Antibody variants against a phage associated protein

The target is a phage associated protein from Pseudomonadota, possibly a single domain of it. Its site combines helices, strands and loops, with both nonpolar and charged side chains.

Target sequence: MQVLLGEDFKRALKNYPKEDRRKIAEFIAHVQQNGLSGLPGRNKSSDNVPADDPQWLEKVRFAQRHNLWHYHIGIPKYNGGRYGDLTSAYILHYTLCDGFIKIIGFDRHPPFILPDIPK

Starting antibody Fv: VH: QITLKESGPTLVKPTQTLTLTCTFSGFSADDDDVTVSWIRQPPGKALEWLASIFFLDANTNNPSLKSRLTVTKDTSKNQVVLTMTNMDPVDTATYYCARVRNTEEALGLFYVWGQGTLVTVSS VL: DIQMTQSPSSLSTSVGDRVTITCRASQGISYHLAWYQQKPGKAPKLLIYAASKLQSGVASRFSGSGSGTDFTFTISSLQPEDVATYFCQQHYTTNITFGQGTKLEIK

Predicted complex (target, then binder):
């Protein structure tokens, strides 16, 4: 599966620790070789908004319109769960497209905050 | 203007390791978008993609050649290096390096090519 | 693995004629198809990307169409300098694959 990096995300990567950049590179290589199968971390559509979120409907519609997903990247480490559903403090935000993903953000999780979609 | 040029031996014996260098100019290897691929063409045959080196030295290899290929990038020299082990007469081909485009409509295509170098593997 | 089947394998036609070359993918690749021109002893040159988009600096007589599995490359009026081999390439997957090529000659 092809991988594209969003321009803002590429710019921000220069400021990340070397260890974090290496884990992001491992994710990119995995997706390029295997697609989204066999990932250790939790990988979910971002339309799974908490039911008590005051912006629930807006967030669900936004995530569905842009096919927005988030992946637990194991940064700083995996905190628990089973393989295929491991959680971590940081996640990658990406859009799932036909034949590729576009990585657009790297944020803490929680809180449940959706990224801007760069044009 | 972007240019790429392949360099290395033109004759290799069976079982030897091939090392080819792609030297490029008109763009920086420090650029996060620099993706370079190796492609070969046996005489009179179709092009075959070998490997690509991507952002943060993330790389992918053609699965039919998987363990034989290593690709590295030297940003200080604006170079990408292909190493291919256990060469065989069937590996005789022209070897190209090419820059890959990284846009939504053009992701994974080769928009600038080197002139190529013929590598002959003699029995 | 996505196999690319090109036809015809060779073509001989006259200057000014319309040339049509087809490429078929073994599975759906959306619009992720490129066309290349390769002259003898030279590296390939990108002509068309995303099935129908003309690469910068490429003559307007070259065009492409199609989506899914069936793609067409067209030269509207053949010129003497268009003698070459033409290749399609899918760029839908990271395991890049090429068509076998179409050798174009002038009568």
């Amino acid at each position: 599966m092809q991988v594209l990096l969003g321009e803002d995300f590429k710019r921000a990567l220069k400021n990340y620790p070397k260890e974090d950049r290496r884990k992001i590179a491992e994710f990119i290589a995995h997706v390029q070789q295997n697609g989204l199968s066999g990932l250790p971390g939790r990988n979910k559509s971002s339309d799974n908004v908490p039911a008590d979120d005051p912006q629930w409907l807006e967030k669900v519609r936004f995530a569905q319109r842009h096919n927005l997903w988030h992946y637990h990247i194991g940064i700083p480490k995996y905190n628990g769960g089973r393989y295929g559903d491991l959680t971590s403090a940081y996640i990658l935000h990406y859009t799932l497209c036909d034949g590729f993903i576009k990585i657009i953000g790297f944020d803490r999780h929680p809180p449940f905050i959706l990224p801007d979609i760069p044009k | 203007q972007i240019t790429l040029k392949e360099s290395g031996p033109t004759l290799v014996k069976p079982t030897q390791t091939l090392t080819l260098t792609c030297t490029f100019s008109g763009f920086s290897a420090d650029d996060d978008d620099v993706t370079v691929s190796w492609i070969r063409q046996p005489p009179g045959k179709a092009l075959e993609w070998l490997a690509s080196i991507f952002f943060l030295d993330a790389n992918t290899n053609n699965p039919s050649l998987k363990s034989r290929l290593t690709v590295t990038k030297d940003t200080s020299k604006n170079q990408v290096v292909l190493t291919m082990t256990n060469m065989d007469p069937v590996d005789t081909a022209t070897y190209y390096c090419a820059r890959v485009r990284n846009t939504e409509e053009a992701l994974g295509l080769f928009y600038v090519w080197g002139q190529g170098t013929l590598v002959t593997v003699s029995s | 693995d996505i196999q690319m089947t090109q036809s015809p394998s060779s073509l001989s036609t006259s200057v000014g004629d319309r040339v049509t070359i087809t490429c078929r993918a073994s599975q759906g690749i959306s619009y992720h198809l490129a066309w290349y021109q390769q002259k003898p002893g030279k590296a390939p040159k990108l002509l068309i990307y995303a099935a129908s988009k003309l690469q910068s600096g490429v003559a307007s007589r070259f065009s492409g169409s199609g989506s899914g599995t069936d793609f067409t490359f067209t030269i509207s009026s053949l010129q003497p300098e268009d003698v070459a081999t033409y290749f399609c390439q899918q760029h839908y997957t990271t395991n890049i694959t090429f068509g076998q090529g179409t050798k174009l000659e002038i009568k």

All structures and binding outcomes here are computed predictions, and none comes from an experiment. H: and L: mark the antibody's heavy and light chains, unprefixed residues belong to the target, and numbering is sequential along each chain. Each step mutates the incumbent, the best design so far, and is compared with it.

Q: What does H:Leu56→Trp + L:Thr94→Lys do? The CDR-H2 leucine rests against helical Arg21 and Ala25, and the CDR-L3 threonine against Met1, Gln2 and Gln32.

A: It brings a large predicted loss and is dropped. No reliable binding arrangement emerges. Either larger side chain might crowd the interface.

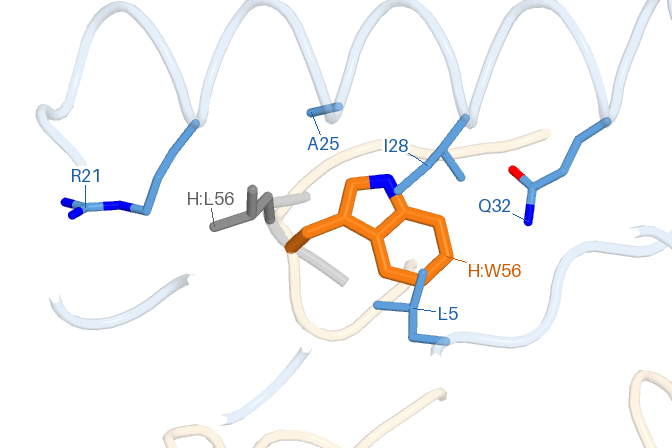
H:Leu56→Trp overlaid on the earlier pose, with the old side chain gray, the new one orange, and target residues including Arg21 and Ala25 blue. Here and below, any dashes link polar atoms that lie close in one sampled model; the text goes by what most predictions agree on, which may be fewer bonds.

Q: How does H:Leu107→Asp + L:Tyr92→Glu fare? The CDR-H3 leucine covers Gln2, Val3, Leu4 and Phe100, while the CDR-L3 tyrosine meets Gly99 and hydrogen-bonds to Asp98.

A: It scores far below the incumbent and cannot be placed with confidence. Acids probably suit neither the largely nonpolar strand patch nor the surroundings of Asp98.

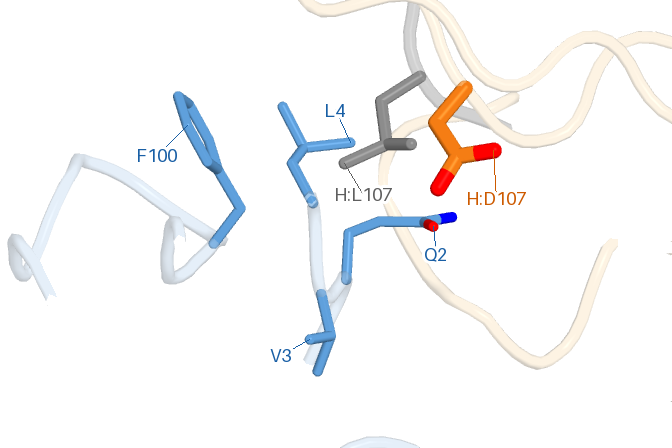
H:Leu107→Asp with Gln2, Val3, Leu4 and Phe100.

Q: What about H:Phe54→Asn + H:Asn59→Lys in CDR-H2? The phenylalanine leans on Ile28, and the asparagine makes a backbone hydrogen bond to Gln33.

A: This is a predicted gain, and both mutations carry forward. The new residues only graze the target, and light-chain contacts with Asp98 and Phe100 lapse, but H:Ala58 settles against Ala25, Ile28 and Ala29. Removing the ring may let the loop approach the helix, though neither mutation is tested alone.

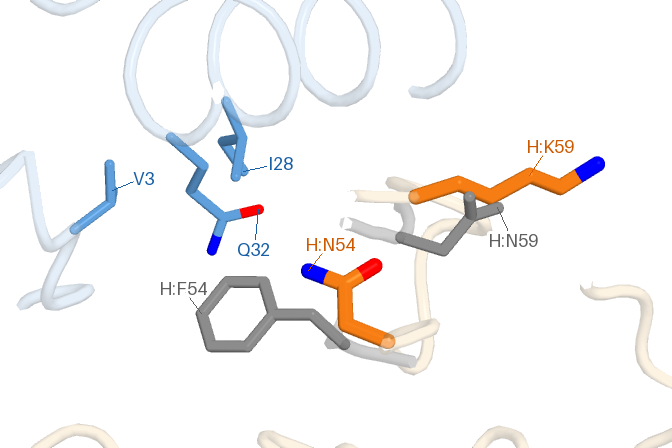
H:Phe54→Asn + H:Asn59→Lys with Val3, Ile28 and Gln32.

Q: What follows from H:Leu56→Tyr, where the leucine now sits against Ala25?

A: It is predicted to diminish binding sharply. Tyrosine hardly reaches Ala25, and H:Ala58 loses Ala29, suggesting that the ring disturbs the loop's fit.

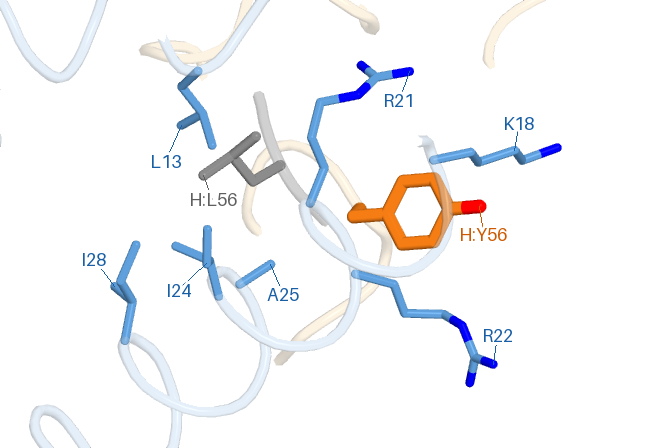
H:Leu56→Tyr with nearby Leu13, Arg21, Ala25 and Ile28.

Q: What happens with H:Leu109→Thr + L:Tyr31→Asn? These residues, in CDR-H3 and CDR-L1, have no lasting contact with the target.

A: The pair scores above the incumbent and replaces it. Neither new residue holds a contact either, but L:His32 regains Phe100. The effect may be indirect, through loop shape, and cannot be assigned to one mutation.

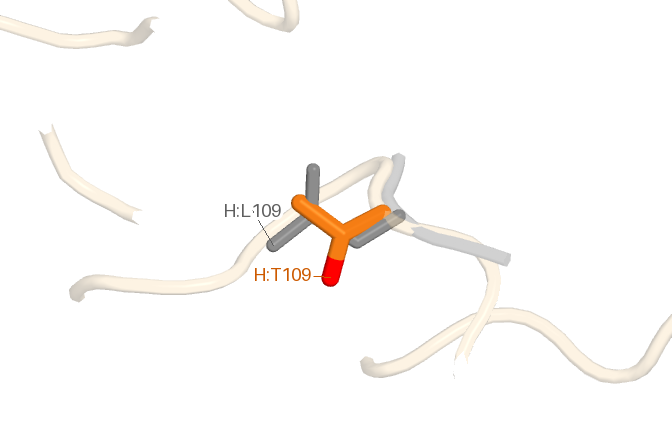
H:Leu109→Thr, with no target residue near enough to draw.

Q: How does H:Ala58→Ser + H:Leu107→Asn compare? The alanine touches Ala25, Ile28 and Ala29, and the leucine covers the strand patch.

A: The predicted loss is large. Serine keeps Ile28 and hydrogen-bonds to the Ala25 backbone, while asparagine gives up Val3 and Phe100. Contacts elsewhere also lapse. Polar groups seem poor substitutes for nonpolar packing at one or both positions.

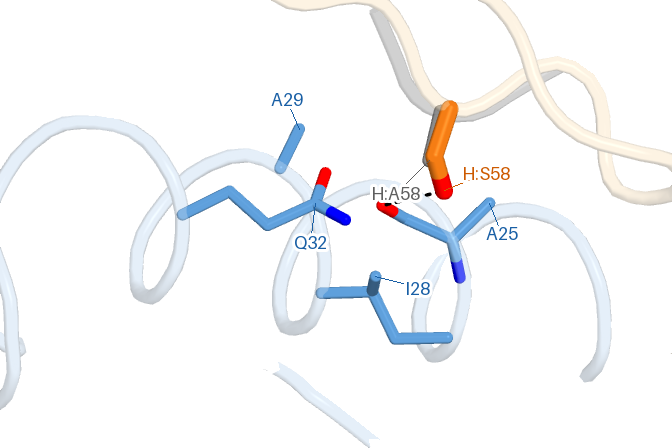
H:Ala58→Ser with Ala25, Ile28, Ala29 and Gln32.

Q: And H:Leu56→Ala, with the leucine again touching Arg21 and Ala25?

A: It scores far below the incumbent. Alanine only brushes Leu13 and Ala25, and hydrogen bonds elsewhere to Gln33 and Met1 disappear. A methyl group is probably too short to fill this space.

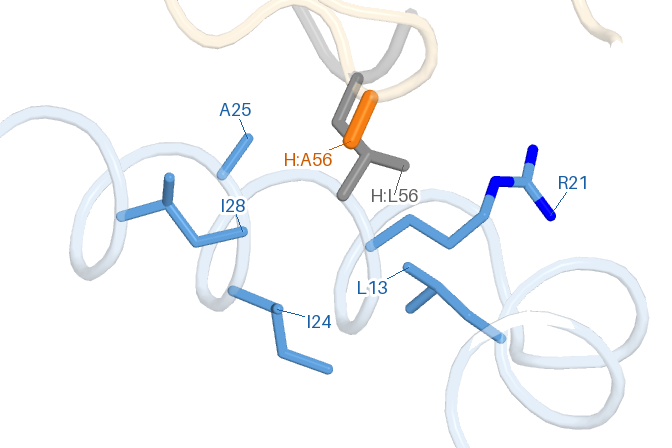
H:Leu56→Ala with Leu13, Arg21, Ile24, Ala25 and Ile28.

Q: What comes of H:Lys59→Trp + H:Thr103→Leu? The lysine skims Ala29 and Gln33, and the CDR-H3 threonine skims Leu4.

A: The pair is predicted to diminish binding. Both replacements remain marginal contacts, while H:Asn61 loses its backbone hydrogen bond to Gln33 and L:His32 leaves Phe100. The added bulk apparently finds little to bury itself against.

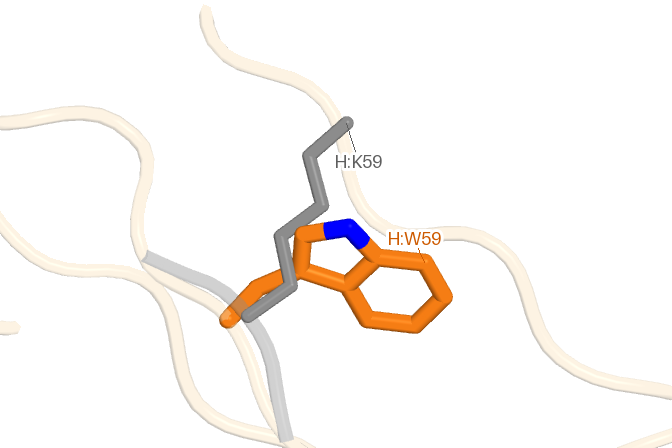
H:Lys59→Trp, with no target residue within drawing range.

Q: Where does L:Ser30→Lys + L:Thr94→Tyr land? The CDR-L1 serine grazes Asp98. The threonine touches Met1, Gln2 and Gln32, hydrogen-bonding to the Met1 and Gln32 backbones.

A: It scores far below the incumbent. Lysine forms a salt bridge with Asp98, but tyrosine retains only its packing against Gln32, and H:Glu104 loses its salt bridge with Lys102. One or both larger residues may shift the interface.

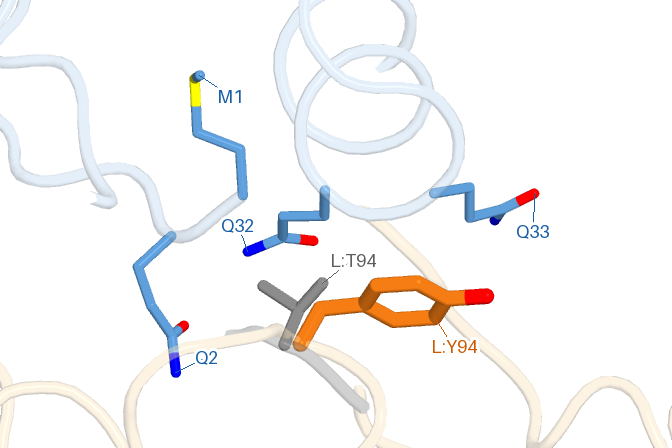
L:Thr94→Tyr with Met1, Gln2, Gln32 and Gln33.

Q: What does H:Asp32→Pro do in CDR-H1, where the aspartate forms a salt bridge with Lys14?

A: Predicted binding is about unchanged, so the incumbent stays. Proline rests against Lys10, perhaps offsetting the lost charge pair.

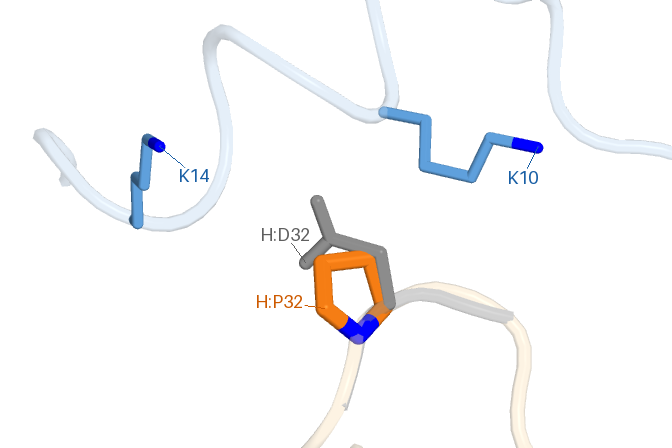
H:Asp32→Pro with Lys10 and Lys14.

Q: How about H:Leu56→Phe + H:Gly108→Glu? The leucine meets Arg21 and Ala25, and the CDR-H3 glycine just reaches Gln2.

A: A large predicted loss follows, with no dependable model of the complex. The ring may fit poorly, or glutamate may strain a loop that needs glycine's flexibility.

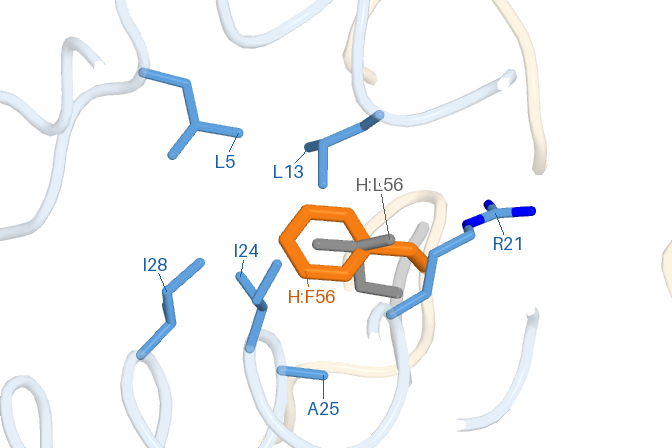
H:Leu56→Phe with nearby Leu5, Leu13, Arg21 and Ala25.

Q: What results from H:Asn102→Asp + L:Tyr92→Glu? The CDR-H3 asparagine brushes Leu4, and the tyrosine lies over Asp98 and Gly99.

A: The pair is predicted to diminish binding greatly. Aspartate forms a salt bridge with Lys10, but glutamate puts a negative charge beside Asp98, and contacts with Lys102, Phe100 and Gln2 lapse. Repulsion and lost tyrosine packing are plausible causes, though neither is isolated.

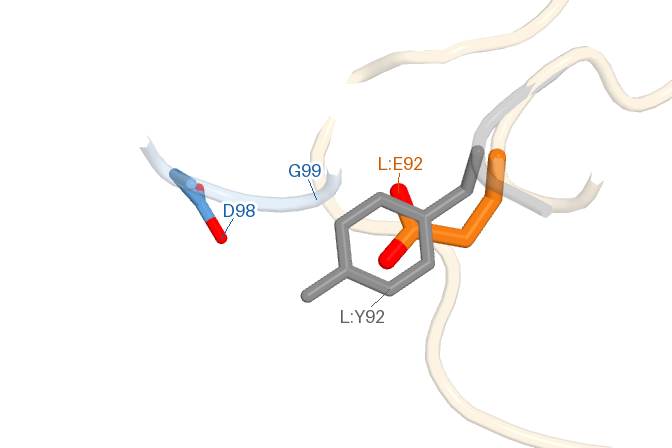
L:Tyr92→Glu with Asp98 and Gly99.

Q: How does H:Phe55→Tyr + L:Thr93→Met fare? The CDR-H2 phenylalanine contacts Leu5 and Leu13, and the CDR-L3 threonine makes a backbone hydrogen bond to Gln2.

A: It scores about level and is not kept. Methionine preserves the bond, as a backbone interaction allows. Tyrosine keeps only Leu5, and H:Leu56 loses Arg21 and Ala25, so the contacts do not explain the tie.

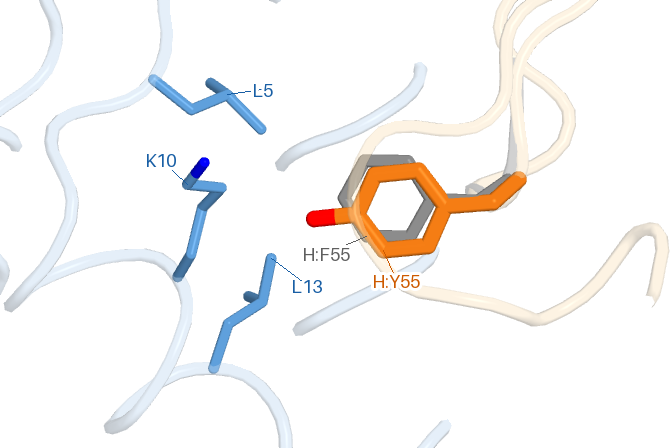
H:Phe55→Tyr with Leu5, Lys10 and Leu13.

Q: What about H:Thr60→Asn, where the CDR-H2 threonine rests on Gln32?

A: The prediction hardly moves, and threonine stays. Asparagine also rests on Gln32, while the backbone hydrogen bond to Gln33 passes from H:Asn61 to H:Lys59, apparently an even trade.

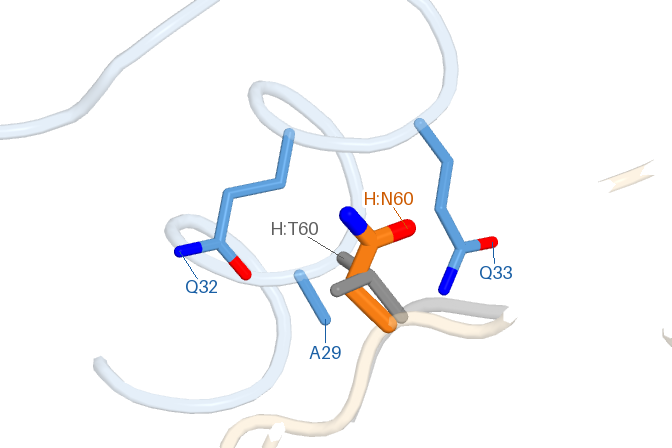
H:Thr60→Asn with Ala29, Gln32 and Gln33.

Q: What does H:Leu56→Tyr do in the present incumbent, whose leucine touches Arg21 and Ala25?

A: It gives a predicted loss, milder than before. Tyrosine now lies against Leu5 and Leu13, which seemingly does not make up for leucine's fit along the helix.

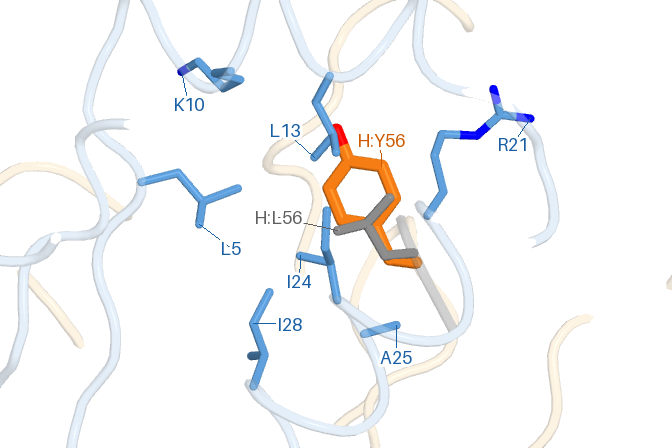
H:Leu56→Tyr with nearby Leu5, Leu13, Arg21 and Ala25.

Q: And H:Tyr111→Asp, at a CDR-H3 position without persistent target contact?

A: Predicted binding is much the same, and the mutation is left behind. Aspartate makes no steady contact either, which probably explains the tolerance.

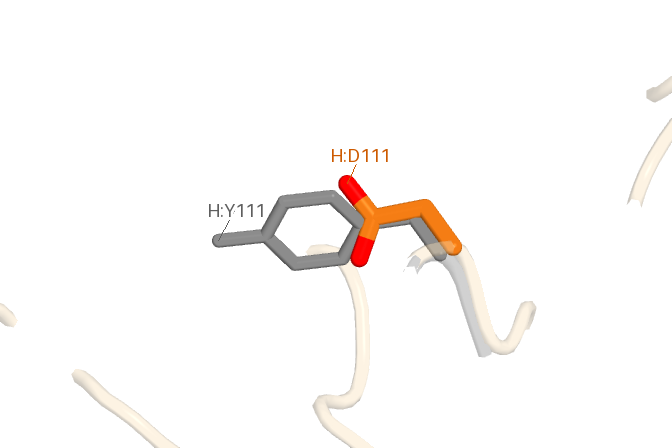
H:Tyr111→Asp, with no target residue close enough to show.

Q: What happens with L:Thr94→Asn? The threonine touches Met1, Gln2 and Gln32 and hydrogen-bonds to the Met1 and Gln32 backbones.

A: It is predicted to boost binding and is kept. Asparagine retains only the packing against Gln32, while H:Thr60 gains Ala29 and Gln33. The variant with tyrosine here shows those same changes, so they cannot alone explain the gain. A compact residue may permit them with less disruption elsewhere.

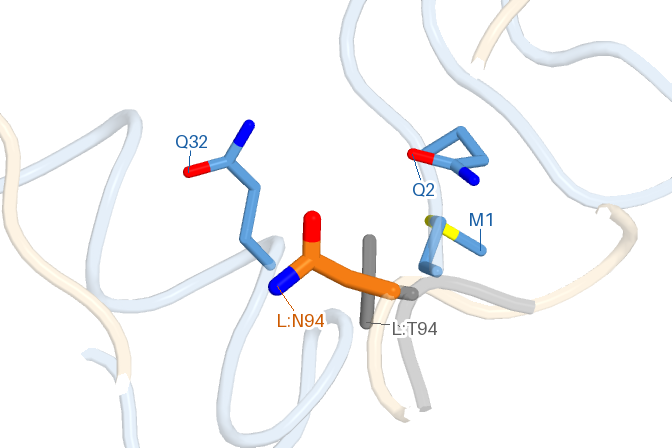
L:Thr94→Asn with Met1, Gln2 and Gln32.

The best design overall carries H:Phe54→Asn + H:Asn59→Lys + H:Leu109→Thr + L:Tyr31→Asn + L:Thr94→Asn. It scores far above the start, and its interface is predicted with confidence.

Final sequence: VH: QITLKESGPTLVKPTQTLTLTCTFSGFSADDDDVTVSWIRQPPGKALEWLASINFLDAKTNNPSLKSRLTVTKDTSKNQVVLTMTNMDPVDTATYYCARVRNTEEALGTFYVWGQGTLVTVSS VL: DIQMTQSPSSLSTSVGDRVTITCRASQGISNHLAWYQQKPGKAPKLLIYAASKLQSGVASRFSGSGSGTDFTFTISSLQPEDVATYFCQQHYTNNITFGQGTKLEIK

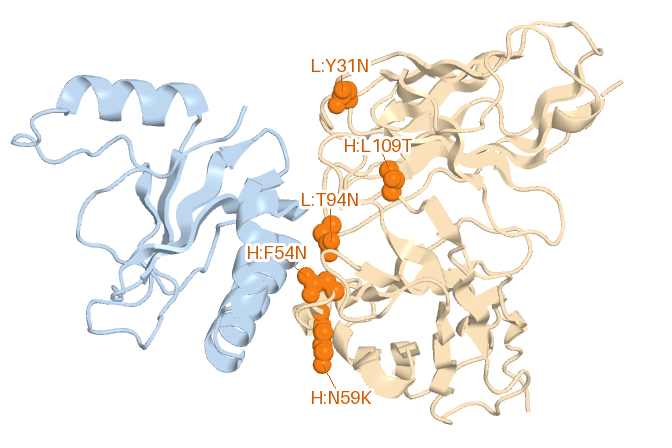
The whole final complex, with the target pale blue, the binder pale orange, and side chains that differ from the start as orange spheres.

For this target, the predictions favor closely fitting nonpolar side chains on both helices and strands. H:Leu56 meets Leu13, Arg21 and Ala25, and has the clearest evidence, since alanine and tyrosine each score below it as single mutations. Beside it, aromatic H:Phe55 covers Leu5 and Leu13, and small H:Ala58 sits against Ala25, Ile28 and Ala29. On the strands, H:Leu107 and H:Glu104 share Leu4 and Phe100.

Around that core, the predictions favor compact polar residues near Gln32: threonine or asparagine at H:60 and asparagine at L:94. L:Tyr92 hydrogen-bonds to Asp98, H:Asp33 pairs with Lys10, and backbone hydrogen bonds hold Gln2 and Gln33.

Paired mutations suggest, less firmly, avoiding polar residues at H:58 and H:107, an acid facing Asp98, and large side chains at L:94. A new salt bridge is no assurance of a predicted gain when existing contacts are lost along the way.